Interviewer: The target is a DUF469 domain-containing protein from Vibrionaceae.

Target sequence: MSSNRSKRLRKKLYLDEFAVFGFVISLKLNTDSDGALEEFIESLAEFAESRHLLVGGGGINRIELVLGSSLRFGSATDQDRLAIKQWVESREEADIVDIGALIDLHQLTLDD

Starting antibody Fv: VH: QVQLQESGPGLVKPSETLSLTCTVSGFIGDALDWHWVRQAPGKGLEWLGVIYDEDITTYNTPFTSRLTISVDTSKNQFSLKLSSVTAADTAVYYCARSRNTALDHWGQGTLVTVSS VL: EIVLTQSPDFQSVTPKEKVTITCRASQSVGKLRHWYQQKPDQSPKLLIKHKTRLESGIPSRFSGSGSGTDFTLTINSLEAEDAATYYCQQGYGNPYTFGQGTKLEIK

Co-folded model of the target and the binder:
């Protein structure tokens, strides 16, 4: 029942054993400068890359970022969620507004 | 508004386990951390530990062998168990919430006395 | 463990005067330093978060500042209701730690 599709199709669609999980973090900026925003996002991306995470998304005043593994079938972990949270908490530029649970990035319903 | 309320026995015998529950009312976001802090009579504040999201816990060093913090999300509760208590564990126990490491909401505190 | 040392331990102060309480951390803690007020038989109340930011509902006579390992709480015009014990706290490192407290009394 759980495997109505071939392994090849499950890999192409990121299903079952090929599901990949990530998380969303929402931030509030403590700076008025667009240059400072870009520097902060670059710093965050660099830290995320040290944990094999990629960062996507954006915004202006309230920023929503999606973090997921840089590996095709890798997933972010709860340890990654905590590490990213603590990294942002240590920074002057932003405060965390919210951090989501691990979600299946390829089965995401838009605007959830 | 978020409210925290400690509950549990006010008297515990030496060598037994102190068990407290914090009931949280109001919104519980995912970026919030849940703490236990205590204060011996006439003394300062002592941080005991935190439970982060998804069962990740960190305890203050003297308590690592005796302290357990857990969460029951279905009841909006988190709990403290401190084993092998002595008179030195007599204190007012607070549960508290943090956002960005600041403890912005505190329970009213409950006195626990360890006595024979 | 990051040790926070407050100064003074105790101060008797005259209403309307300026009061400064200092907290020194044993290492840098960035913005992750906060101030609490505790009145007798009450739970602590957050006053200042992240070094300088006043918590909602706290009177503007309270302010915070900091540089390096030192940070301060200032009460610019002391009122009788400000008689309390004040604690600093850091959340940069585990374990979180509090200063030993500063008790303010009104002359």
């Amino acid at each position: 029942m759980s495997s109505n599709r071939s392994k090849r199709l499950r890999k192409k669609l990121y299903l079952d054993e090929f599901a990949v999980f990530g998380f969303v973090i929402s931030l509030k900026l403590n700076t008025d400068s667009d240059g400072a925003l870009e520097e902060f996002i670059e710093s965050l991306a660099e830290f995320a890359e040290s944990r094999h995470l990629l960062v996507g998304g954006g915004g202006i005043n309230r920023i929503e970022l999606v973090l997921g593994s840089s590996l095709r079938f890798g997933s972010a972990t709860d340890q990654d969620r905590l590490a990213i949270k603590q990294w942002v908490e240590s920074r002057e530029e932003a405060d965390i507004v919210d951090i989501g649970a691990l979600i299946d990035l390829h089965q995401l319903t838009l605007d959830d | 508004q978020v409210q925290l309320q400690e509950s549990g026995p006010g008297l515990v015998k030496p060598s037994e386990t102190l068990s407290l529950t914090c009931t949280v009312s109001g919104f519980i976001g995912d970026a919030l951390d849940w703490h236990w802090v205590r204060q011996a009579p006439g003394k300062g504040l002592e941080w005991l530990g935190v439970i982060y999201d998804e069962d990740i816990t960190t305890y203050n060093t003297p308590f690592t062998s005796r302290l357990t913090i857990s969460v029951d999300t279905s009841k909006n509760q988190f709990s403290l168990k401190l084993s092998s208590v002595t008179a030195a564990d007599t204190a007012v126990y607070y549960c508290a919430r943090s956002r960005n490491t600041a403890l912005d909401h505190w329970g009213q505190g409950t006195l626990v006395t360890v006595s024979s | 463990e990051i040790v926070l040392t407050q100064s003074p331990d105790f101060q008797s102060v005259t209403p309307k005067e300026k009061v400064t309480i200092t907290c020194r951390a044993s290492q840098s803690v960035g913005k992750l330093r906060h101030w609490y007020q505790q009145k007798p038989d009450q739970s602590p109340k957050l006053l200042i978060k992240h070094k300088t930011r006043l918590e909602s509902g706290i009177p503007s006579r309270f302010s915070g500042s900091g540089s390096g390992t030192d940070f301060t709480l200032t009460i610019n015009s002391l009122e009788a209701e400000d008689a309390a014990t004040y604690y600093c706290q850091q959340g940069y490192g585990n374990p979180y730690t509090f200063g030993q407290g500063t008790k303010l009394e009104i002359k």

All structures and binding outcomes here are computed predictions, not measurements.

With the heavy chain (HC) and light chain (LC) each numbered sequentially, what does HC I56→V + HC N100→V + LC G30→K do?

Designer: HC I56 rests against target D78, Q79 and L82, HC N100 hydrogen-bonds to the backbone of target I96, and LC G30 grazes target E92. The mutant ranks far worse than its parent, the starting design. It has no reliable pose, and no single change can be blamed.

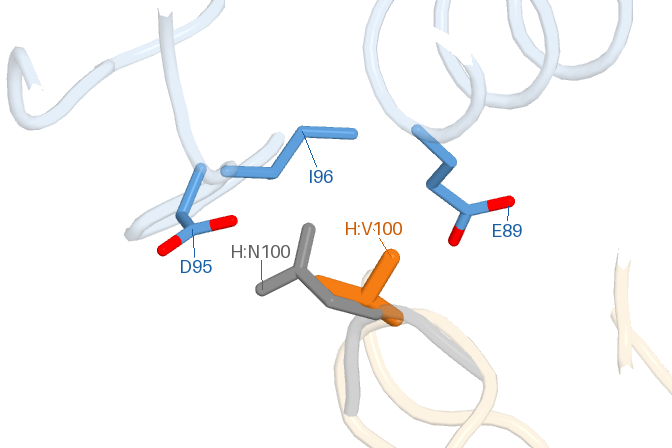
HC N100→V is overlaid on the parent's pose near target E89, D95 and I96, with the old side chain gray, the new one orange and target residues blue. Throughout, dashed lines are the polar contacts of just the one model drawn; the description keeps to bonds found in a majority of the models.

Interviewer: What about LC K31→R?

Designer: The lysine pairs with target D95 and hydrogen-bonds to the backbone of target R91 and A94. The ranking hardly moves, so the parent stays. Arginine keeps those bonds and also reaches the backbone of target E89, suggesting that either long, positive side chain fits.

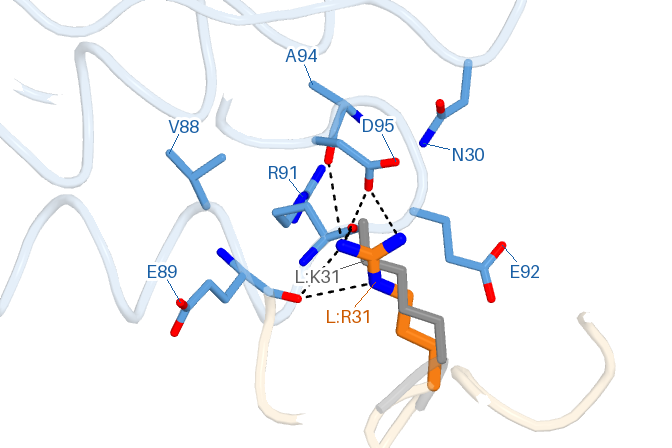
LC K31→R is shown with target E89, R91, A94 and D95.

Interviewer: And HC D53→L?

Designer: The aspartate forms a salt bridge with target R81. Replacing it is expected to help greatly, and this mutant becomes the parent. Leucine lies against target R81 and L82. While this loop is so acidic, shedding a charge near target D78 and gaining nonpolar contact may outweigh the bridge.

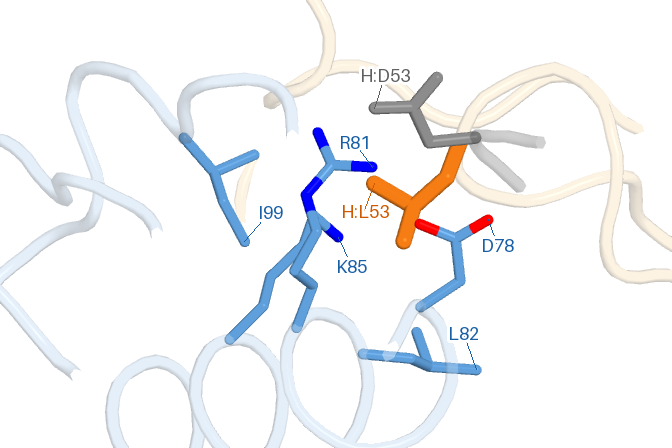
HC D53→L is shown with target D78, R81 and L82.

Interviewer: How does HC D33→Y + HC N100→K + LC K31→W fare?

Designer: HC D33 pairs with target K85, HC N100 bonds to the backbone of target I96, and LC K31 pairs with target D95. This ranks far worse. No dependable pose emerges, perhaps because several polar anchors go at once.

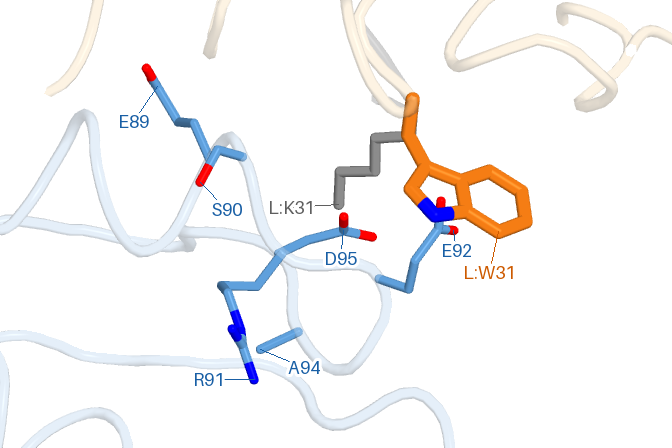
LC K31→W is overlaid on the parent's pose near target R91, E92 and D95.

Interviewer: What happens with LC L32→K?

Designer: The leucine sits against target E89 and S90. The change is expected to hurt. Lysine bonds to the backbone of target E89, but the leucine's packing goes, as does the bond from HC N100 to target I96. The new contact may pull the interface out of alignment.

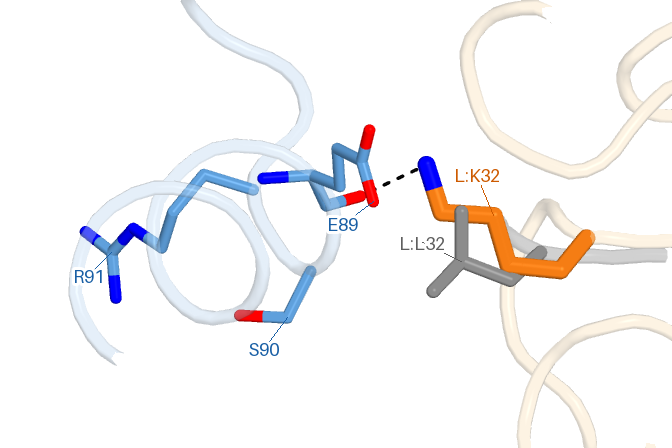
LC L32→K is shown with target E89, S90 and R91.

Interviewer: And HC G29→N + HC D30→N + HC Y52→E?

Designer: HC G29 has no stable contact, HC D30 pairs with target R81, and HC Y52 touches target L82 and hydrogen-bonds to Q86. The mutant ranks worse. HC N29 grazes target D98, HC N30 bonds to the backbone of target I99, and HC E52 pairs with target K85. Together, these apparently fail to repay the lost bonds.

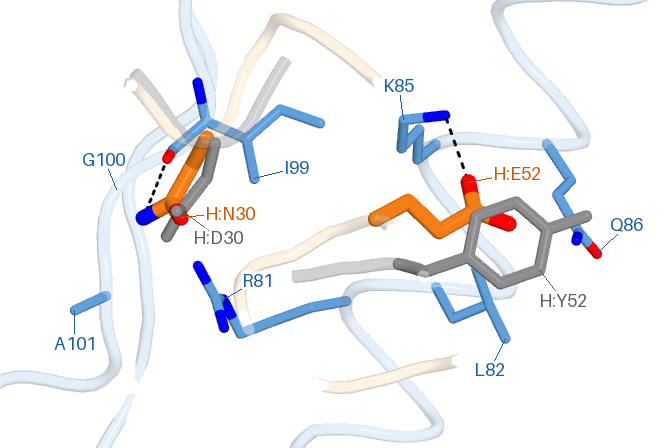
HC D30→N + HC Y52→E is shown with target R81, K85, Q86 and I99.

Interviewer: What comes of HC E54→G + LC L32→T?

Designer: HC E54 makes no lasting contact, while LC L32 leans on target E89 and S90. The pair ranks better and becomes the parent. Threonine only brushes those residues, but LC K31 now meets target E89 and LC Y92 meets target S90. Glycine gains no stable contact. Less negative charge near target D78 may help, though the changes aren't separated here.

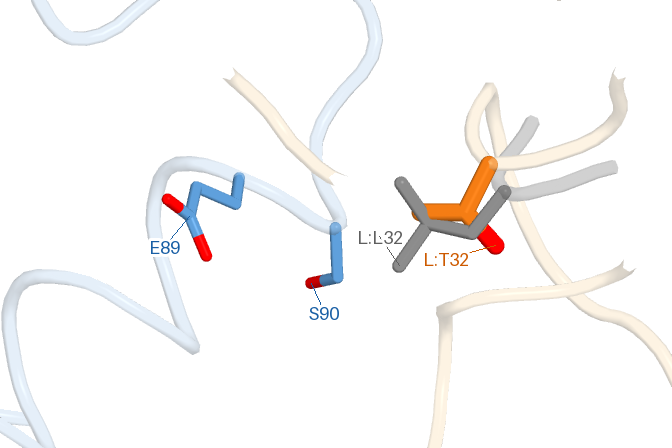
LC L32→T is shown with target E89 and S90.

Interviewer: How about HC Y52→F + HC L53→D + LC K31→Y?

Designer: HC Y52 bonds to target Q86, HC L53 covers target R81 and L82, and LC K31 holds target D95 and the nearby backbone. The combination is expected to hurt. HC F52 contacts target R81, L82 and K85, and HC D53 pairs with R81 but sits near the target's negative D78. LC Y31 merely rests on target R91 and E92. The lost polar bonds are a plausible cost.

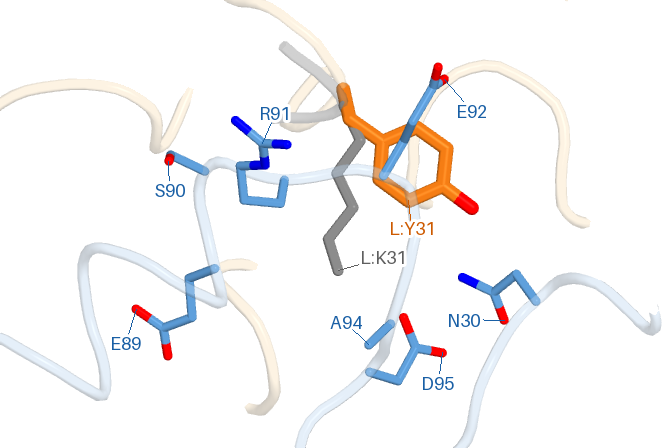
LC K31→Y is shown with target R91, E92, A94 and D95.

Interviewer: And HC D30→Y + HC Y52→E + HC N100→H?

Designer: The parent's residues bond to target R81, Q86 and the I96 backbone, respectively. This mutant ranks far worse. It cannot be placed reliably, so contacts don't reveal which change matters.

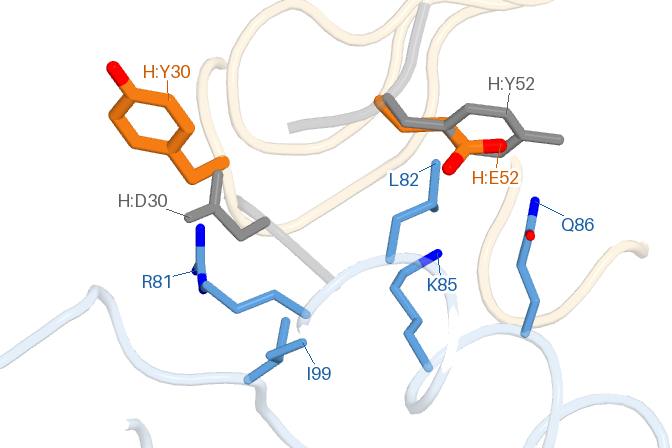
HC D30→Y + HC Y52→E is overlaid on the parent's pose near target R81, L82 and Q86.

Interviewer: What does HC L53→D + HC T101→R do?

Designer: HC L53 touches target R81 and L82, and HC T101 touches target E89. The result is about level, and the parent stays. Aspartate pairs with target R81, while arginine pairs with target E89 and bonds to the Q86 backbone. These gains may be offset by the loss of the leucine's packing and of some LC contact.

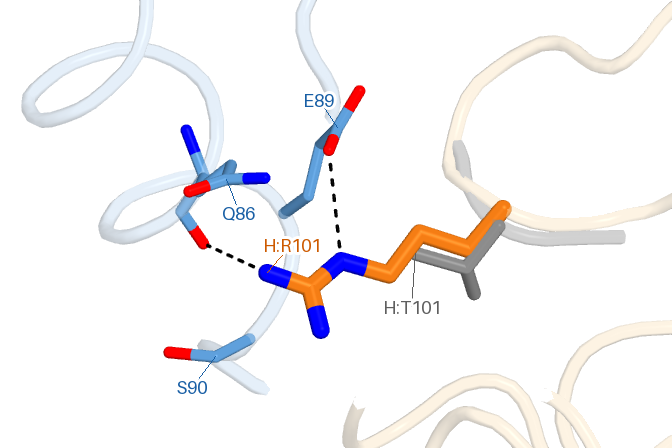
HC T101→R is shown with target Q86, E89 and S90.

Interviewer: What about HC D30→S + HC A31→Y + HC Y52→E?

Designer: HC D30 pairs with target R81, HC A31 skims target K85, E89 and I96 through I99, and HC Y52 bonds to target Q86. The ranking is essentially unchanged, so nothing carries forward. HC S30 grazes target I99, while HC Y31 fits against target K85, I96 and I99 and bonds to E89. HC E52 pairs with target K85 but approaches the like charge of E89. Gains and losses seem to cancel.

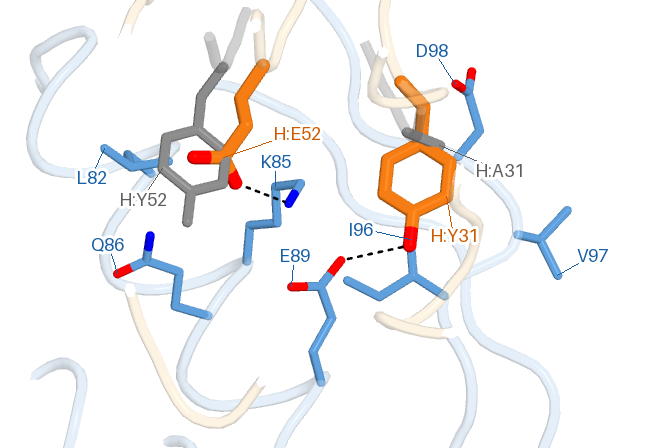
HC A31→Y + HC Y52→E is shown with target L82, K85, E89 and I96.

Interviewer: And HC N100→K alone?

Designer: The asparagine touches target D95 and bonds to the I96 backbone. Lysine is expected to hurt badly, and gives no trustworthy pose. A short amide probably suits this target strand in a way that a long, charged side chain cannot.

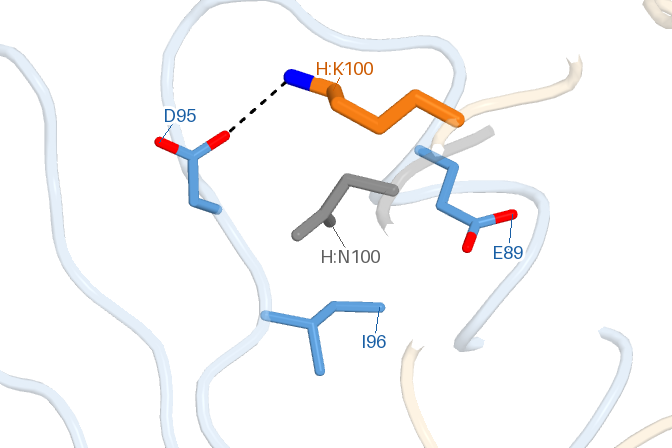
HC N100→K is shown with target E89, D95 and I96.

Interviewer: How does HC D33→L fare?

Designer: The aspartate pairs with target K85, though it also lies near the target's acidic E89. Leucine ranks far worse, with no settled pose. The salt bridge seems to be worth more than relief from that repulsion.

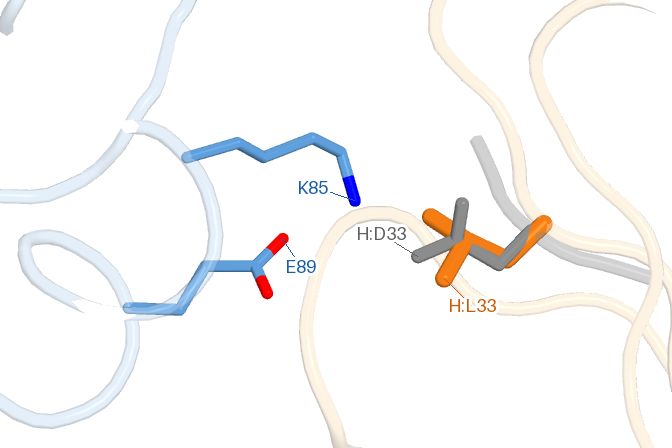
HC D33→L is overlaid on the parent's pose near target K85 and E89.

Interviewer: What about HC L53→D + HC T101→R + LC T32→L?

Designer: HC L53 contacts target R81 and L82, HC T101 contacts target E89, and LC T32 brushes target E89 and S90. This mutant ranks better and becomes the parent. HC D53 pairs with target R81, HC R101 engages target E89 and the Q86 backbone, and LC L32 settles against target S90. The HC changes alone are neutral, so leucine appears to tip the balance, perhaps through closer packing.

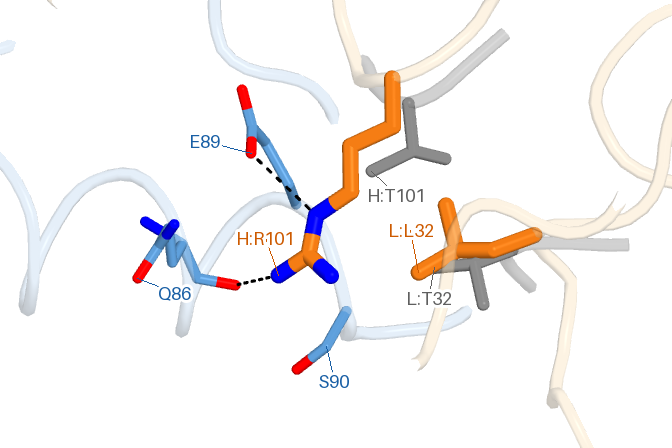
HC T101→R + LC T32→L is shown with target Q86, E89 and S90.

Interviewer: And HC Y52→Q + HC G54→L?

Designer: The tyrosine lies on target L82 and bonds to Q86, and the glycine grazes target D78. The pair ranks far worse. Glutamine only skims the target helix, leucine finds no stable partner, and HC I56 loses target D78 and Q79. Losing either the ring or glycine's flexibility could unseat the loop.

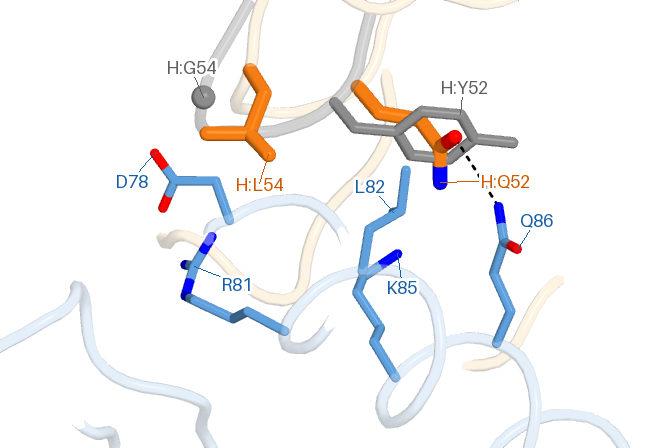
HC Y52→Q + HC G54→L is shown with target D78, L82 and Q86.

Interviewer: What happens with HC A31→K?

Designer: The alanine sits against target D98. The change is expected to hurt considerably. Lysine gains a salt bridge to that residue, but HC D30 loses target I99, HC N100 loses its packing against target I96, and LC K31 loses a bond to target E92. The extra length may disturb the wider fit.

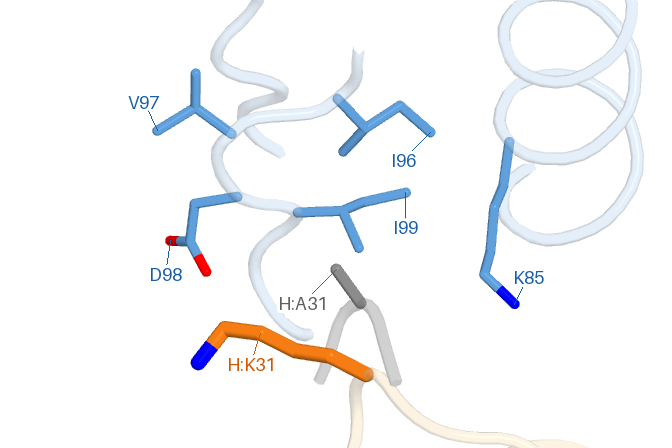
HC A31→K is shown with target I96, D98 and I99.

Interviewer: And HC I56→R?

Designer: The isoleucine spans target D78, Q79 and L82. Arginine ranks far worse. It keeps only L82, and both HC Y52 and HC R101 lose their bonds to target Q86. Compact, nonpolar packing seems to matter more here than an opposite charge near target D78.

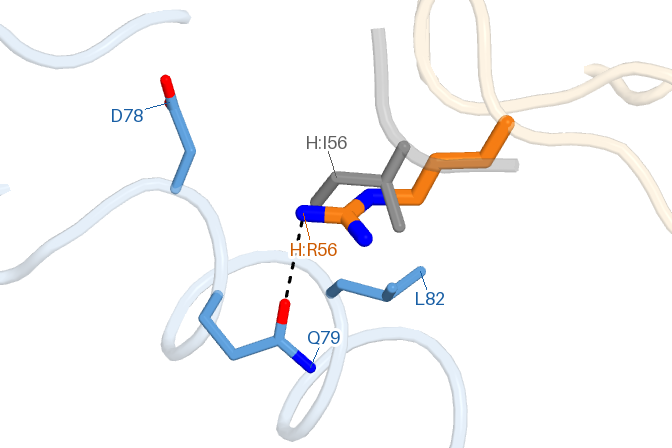
HC I56→R is shown with target D78, Q79 and L82.

Interviewer: Which design ranks best overall?

Designer: The one that differs from the start by HC E54→G + HC T101→R, with HC D53 and LC L32 restored. It ranks far better than the start, and its predicted interface is moderately confident.

Its sequence: VH: QVQLQESGPGLVKPSETLSLTCTVSGFIGDALDWHWVRQAPGKGLEWLGVIYDGDITTYNTPFTSRLTISVDTSKNQFSLKLSSVTAADTAVYYCARSRNRALDHWGQGTLVTVSS VL: EIVLTQSPDFQSVTPKEKVTITCRASQSVGKLRHWYQQKPDQSPKLLIKHKTRLESGIPSRFSGSGSGTDFTLTINSLEAEDAATYYCQQGYGNPYTFGQGTKLEIK

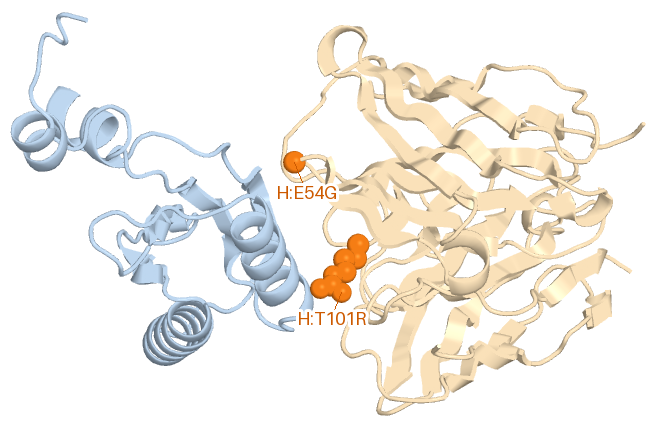
The whole complex is shown with the target pale blue, the binder pale orange and the changed positions, HC E54→G + HC T101→R, as orange spheres.

Interviewer: What does this target want from a binder?

Designer: The predictions favor a grip on both its helix and its neighboring strand. Along the helix, they favor compact, nonpolar HC I56 against target D78, Q79 and L82, and acidic HC D33 opposite target K85. Aromatic HC Y52 on target L82, HC R101 opposite target E89, and HC G54 also belong to the favored design, though none is varied alone. HC 53 takes leucine or aspartate, depending on the other changes, and LC 32 prefers leucine when HC D53 and R101 are present.

Along the strand, they favor a short amide at HC 100 for the backbone of target I96, and lysine or arginine at LC 31 for target D95 and the nearby backbone.

They disfavor removing those polar anchors, or adding positive charge merely because an acid is near. Lysine at HC 31, HC 100 or LC 32, and arginine at HC 56, are each expected to weaken binding.